Editing a minibinder against ribosome-binding factor A

The binder covers a surface of ribosome-binding factor A, from the Parcubacteria group, that runs from a helix bearing leucine and charged residues, across a loop and neighboring strands, to a helix near the end of the chain. The binder is a 63-residue miniprotein that meets this surface with its first two helices. All structures and effects on binding described here are inferred by computation, not observed in experiments.

Target sequence: MYRIEKVNSLLTEEVAKILLKELEFPRGVLVSVTHAEATPDMREAKIFISVLPFEKHPRILEILGKNIYWIQQILNKRLVMRPMPKIIFKIDSSIEEMDNLNRLLLNNDK

Starting binder sequence: SPEERRRINLILLRNIAKHAVSAGPERYEPIVRNVEAYLEESPYGDELRRAFAEMIREAEAAQ

Each mutant is made from the best design so far and compared with it.

The first mutant, A23→L, ranks better than the start. In the binder's first helix, alanine only grazes target K21, whereas leucine reaches target K17, L20 and K21. Lysine has a long hydrocarbon stem beneath its charge, so these residues probably offer leucine a nonpolar resting place. The edit is kept.

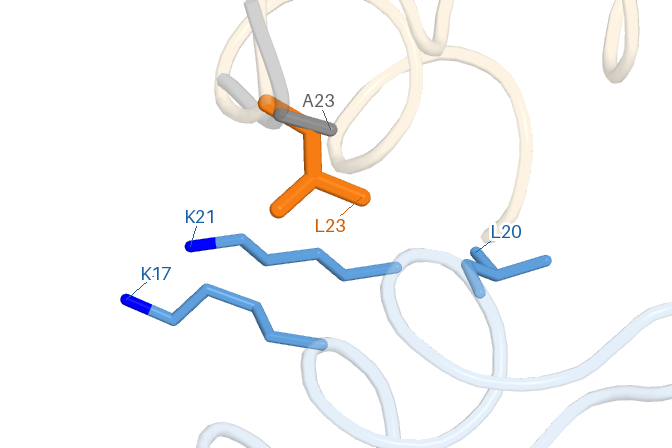
A23→L beside target K17, L20 and K21, with the old side chain gray, the new one orange and target residues blue. Dashes in these pictures mark polar contacts in a single prediction; the discussion ignores those that don't recur across predictions.

L12→M, also in the first helix, gives a predicted gain. Leucine lies against target strand residues L30, S32, S50 and L52, and methionine keeps them all while adding V31. Its flexible, unbranched chain may follow the strand surface more closely. M12 joins L23 in the best design so far.

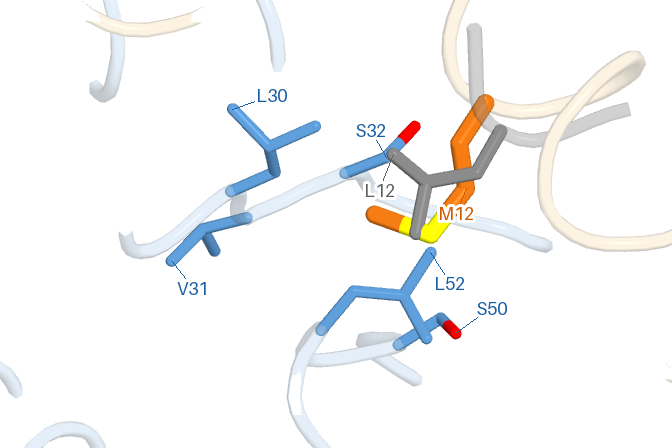
L12→M with target L30, V31, S32, S50 and L52.

N9→V/Y38→M ranks far worse. In the first helix, valine makes fuller contact with target L52 than asparagine does. In the second, methionine keeps tyrosine's contacts with target G28 and L30 and adds V29, but gives up L52 and P53. The binder shifts, and its H19 and L23 both lose target L20. This pair alone cannot show which edit is responsible.

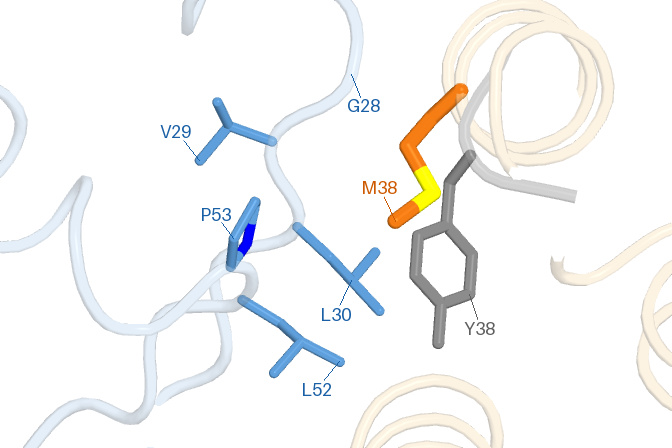
Y38→M with target G28, V29, L30, L52 and P53.

With N34→L, the predicted loss is large. Binder N34, in the second helix, hydrogen-bonds to the backbone of target loop residues G28 and V29. Leucine is similar in size, but its side chain cannot form such bonds, a likely cause of the loss. The mutant cannot be placed reliably on the target, so its new contacts are unknown.

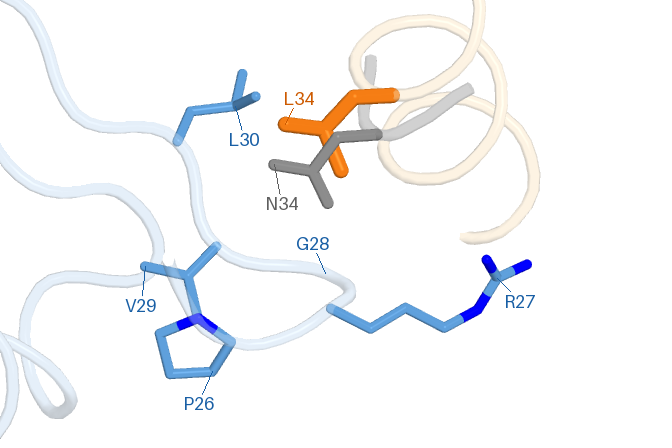
N34→L with target residues P26 through L30.

The L39→A mutant ranks worse. Neither side chain at this second-helix position touches the target consistently, although binder R27 loses its hydrogen bond to the backbone of target L20. Direct contacts do not explain the result; leucine may help support the binder's own fold.

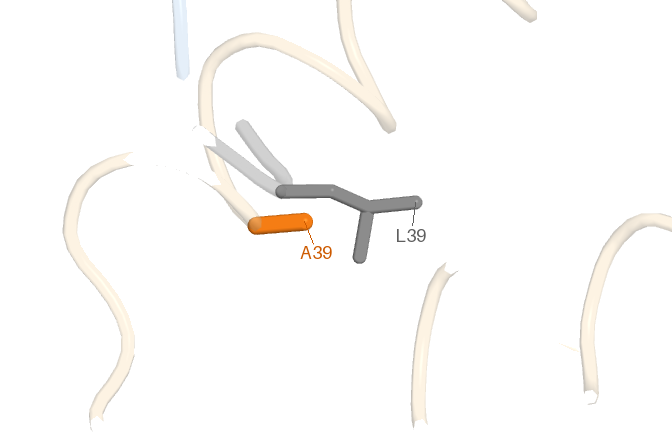
L39→A, with no target residue close enough to draw.

N34→S/V35→Y brings a large predicted loss. Serine is polar but may be too short to reproduce asparagine's bonds to the target loop, while tyrosine adds bulk where valine only brushes target L30. The modelled placement is uncertain, and the two effects cannot be separated.

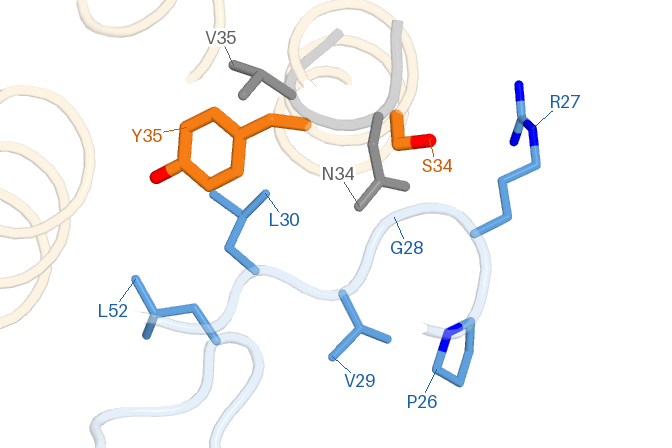
N34→S/V35→Y laid onto the earlier design's pose, with target P26 through L30 and L52.

On its own, Y38→M ranks far worse. Tyrosine spans target G28, L30, L52 and P53, and with methionine no dependable arrangement of the complex emerges. A broad, rigid ring seems to bridge loop and strands in a way a slender chain cannot. This edit could therefore account for the earlier loss with N9→V/Y38→M.

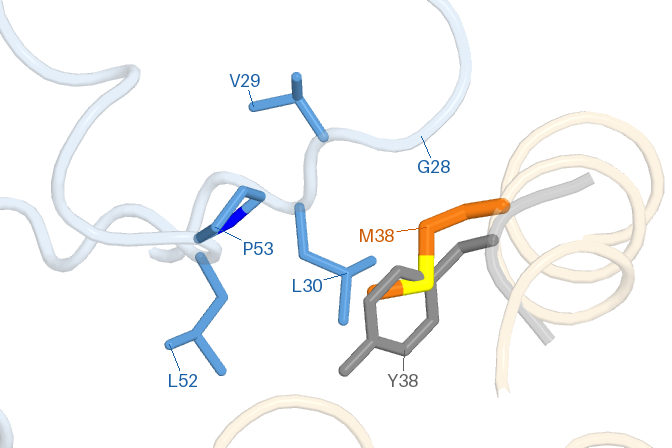
Y38→M as a single edit, with target G28, V29, L30, L52 and P53.

For E40→W, the outcome is a large predicted loss. Glutamate in the binder's second helix forms a salt bridge with target R27, while tryptophan finds no lasting partner on the target. The missing bridge need not be the main cause, since a bulky ring may itself be poorly suited to this position.

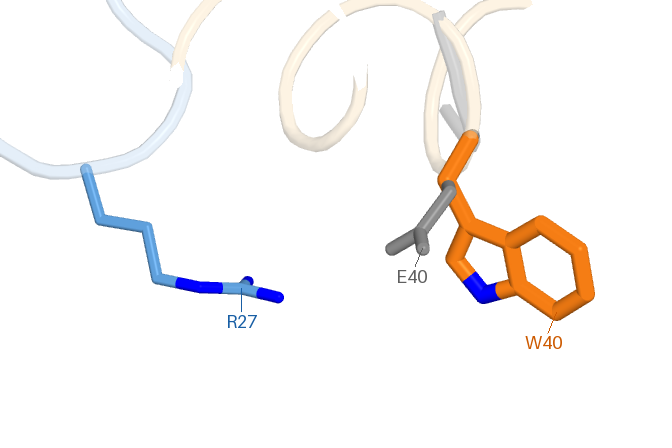
E40→W with target R27.

Y38→F/E40→D leaves the ranking about the same. Phenylalanine retains all of tyrosine's target partners, suggesting that the ring matters more than the hydroxyl. The shorter aspartate loses the salt bridge to target R27, while binder N34 gains contact with that arginine and binder H19 stops resting against target E13. The bridge thus looks dispensable, at least in this pair. Neither edit is carried forward.

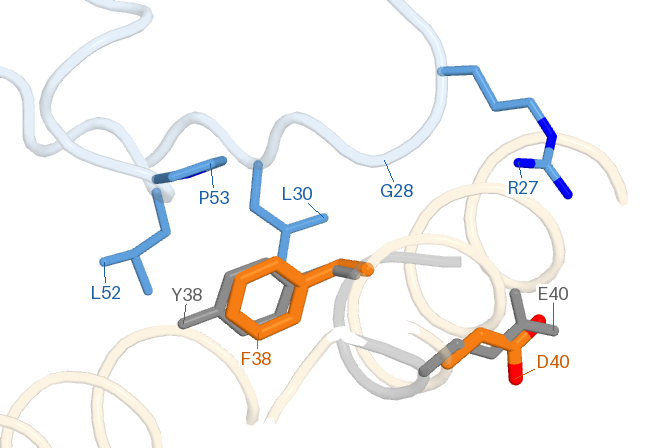
Y38→F/E40→D with target R27, G28, L30, L52 and P53.

The N34→V mutant ranks far worse. Valine's side chain cannot hydrogen-bond to the backbone of target G28 and V29, and its branched shape is a poor fit for helices. As with the other replacements of binder N34, the complex is not modelled convincingly, which points to a need for both asparagine's reach and its amide.

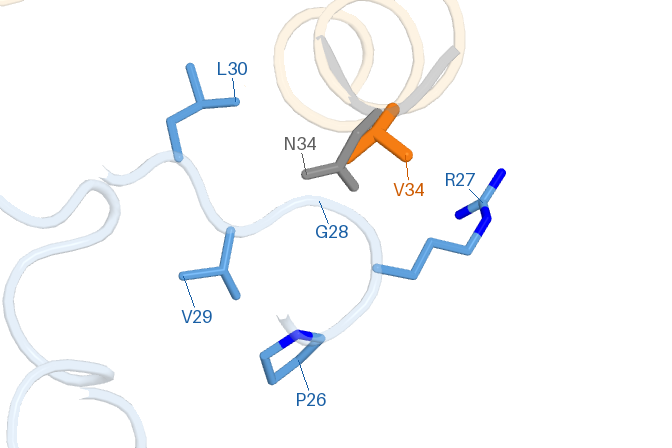
N34→V laid onto the earlier design's pose, with target P26 through L30.

E4→Q/L23→R produces a large predicted loss. Near the start of the first helix, glutamine loses glutamate's faint contact with target I95. Arginine only skims target K17, L20 and K21, where leucine sits snugly, and binder H19 no longer lies against target E13 and K17. A positive charge beside two lysines is a plausible cause, though this mutant does not isolate it.

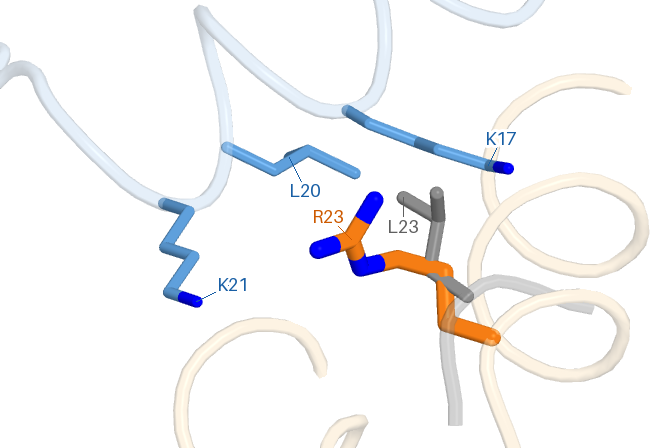
L23→R with target K17, L20 and K21, the old binder laid onto the new pose.

H19→K ranks worse. Histidine in the first helix hydrogen-bonds to target E13 and rests against E13, K17 and L20. Lysine keeps the latter two contacts and forms a salt bridge with target E13, but binder K18 loses its own bridge to that residue. The neighboring lysines may be competing for one partner.

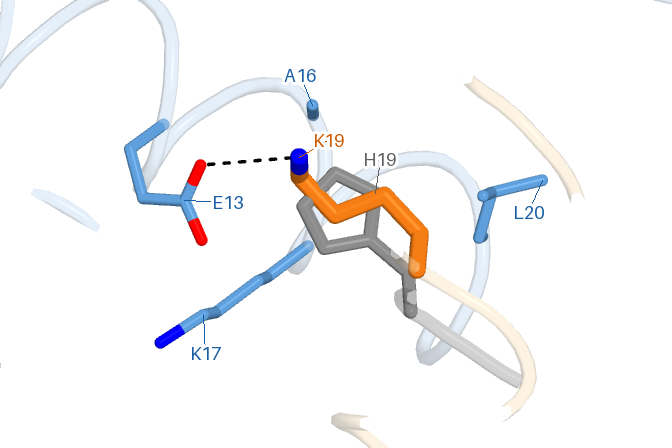
H19→K with target E13, A16, K17 and L20.

R5→E makes little predicted difference. Arginine in the first helix contacts target I95 and forms a salt bridge with D99, whereas glutamate merely grazes target M98. Arginine's contacts apparently add little on balance. The best design so far is unchanged.

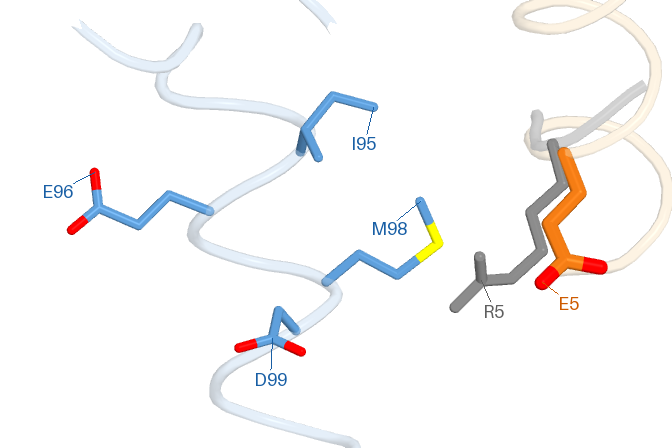
R5→E with target I95, E96, M98 and D99.

With E4→L, the design ranks about the same. A glancing contact with target I95 gives way to a fuller one with M98. Leucine and methionine are compatible nonpolar partners, but their meeting at the edge of the interface seems to count for little. The edit is not kept.

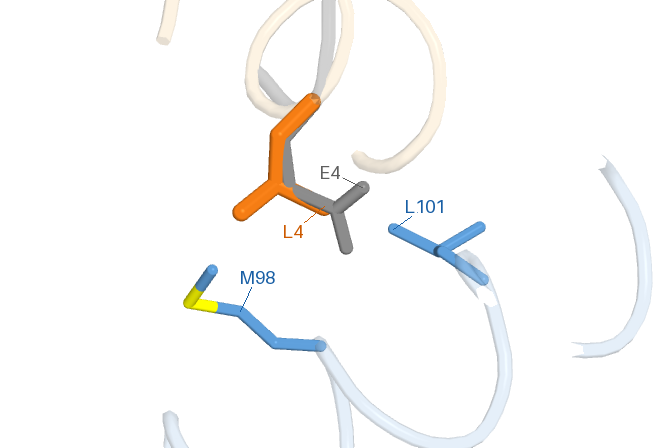
E4→L with target M98 and L101, the old binder laid onto the new pose.

R5→E/N9→A yields a predicted gain. Binder residue 5 leaves target I95 and D99 to lie against L52 and F54, and binder M12 gains target V51. Alanine, like the asparagine it replaces, only lightly touches target L52. Since R5→E alone is neutral, N9→A appears to make the difference, at least alongside glutamate. A small, helix-favoring residue may let the first helix settle against the strands. Both edits are carried forward.

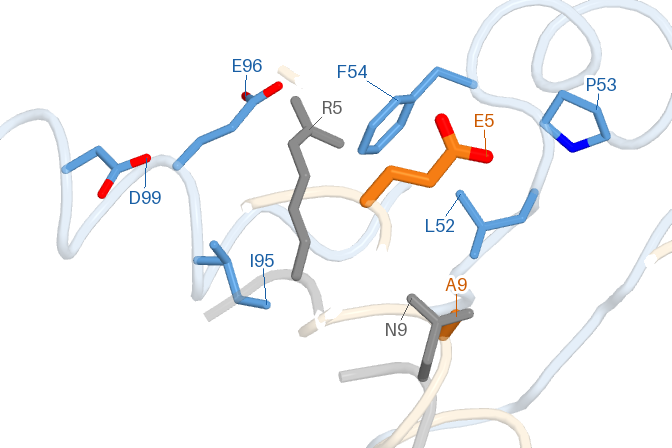
R5→E/N9→A with target L52, P53, F54, I95, E96 and D99.

E5→F/N15→H ranks worse. Phenylalanine keeps target L52 but loses F54. Farther along the first helix, histidine trades asparagine's hydrogen bond to target S32 for marginal contacts with S32 and V33. Binder I8 moves from target L52 to M98, and binder M12 loses target V31, although binder V35 gains target L30. The lost hydrogen bond may matter, but either edit could be responsible, and neither is kept.

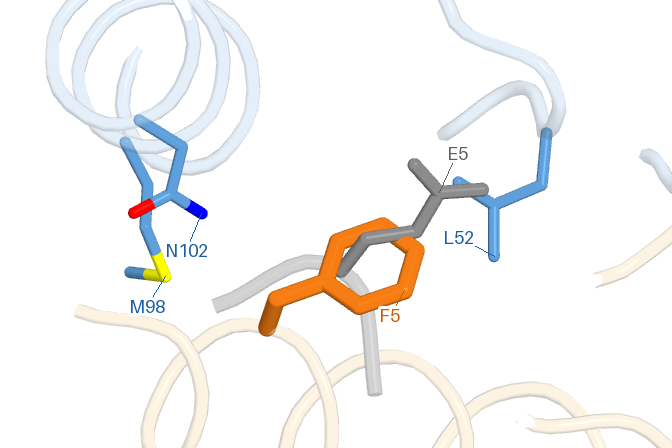
E5→F with target L52, M98 and N102, the old binder laid onto the new pose.

The best design overall carries R5→E/N9→A/L12→M/A23→L. It ranks far better than the start, and its interface is predicted with confidence.

Final binder sequence: SPEEERRIALIMLRNIAKHAVSLGPERYEPIVRNVEAYLEESPYGDELRRAFAEMIREAEAAQ

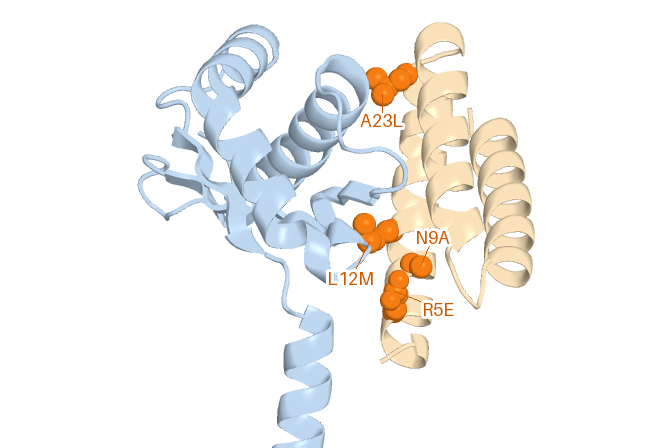
The final complex, with the target pale blue, the binder pale orange and side chains that differ from the start as orange spheres.

Against this target, the predictions favor nonpolar contact in two areas. Over the strands around target L30 and L52, they prefer methionine at binder position 12 and an aromatic ring at 38, with alanine at 9 accompanied by glutamate at 5. Along the target helix bearing K17, L20 and K21, they prefer leucine at binder position 23 and histidine over lysine at 19. Among polar contacts, the best supported is binder N34 bonding to the target loop backbone, with weaker evidence for binder N15 bonding to target S32. The salt bridges from binder positions 5 and 40 appear less important.

The binder edits to avoid, by these predictions, are replacing N34, removing the ring at 38, trimming L39 to alanine and placing tryptophan at 40. A positive charge at binder position 23, facing the target's lysines, is probably unfavorable too.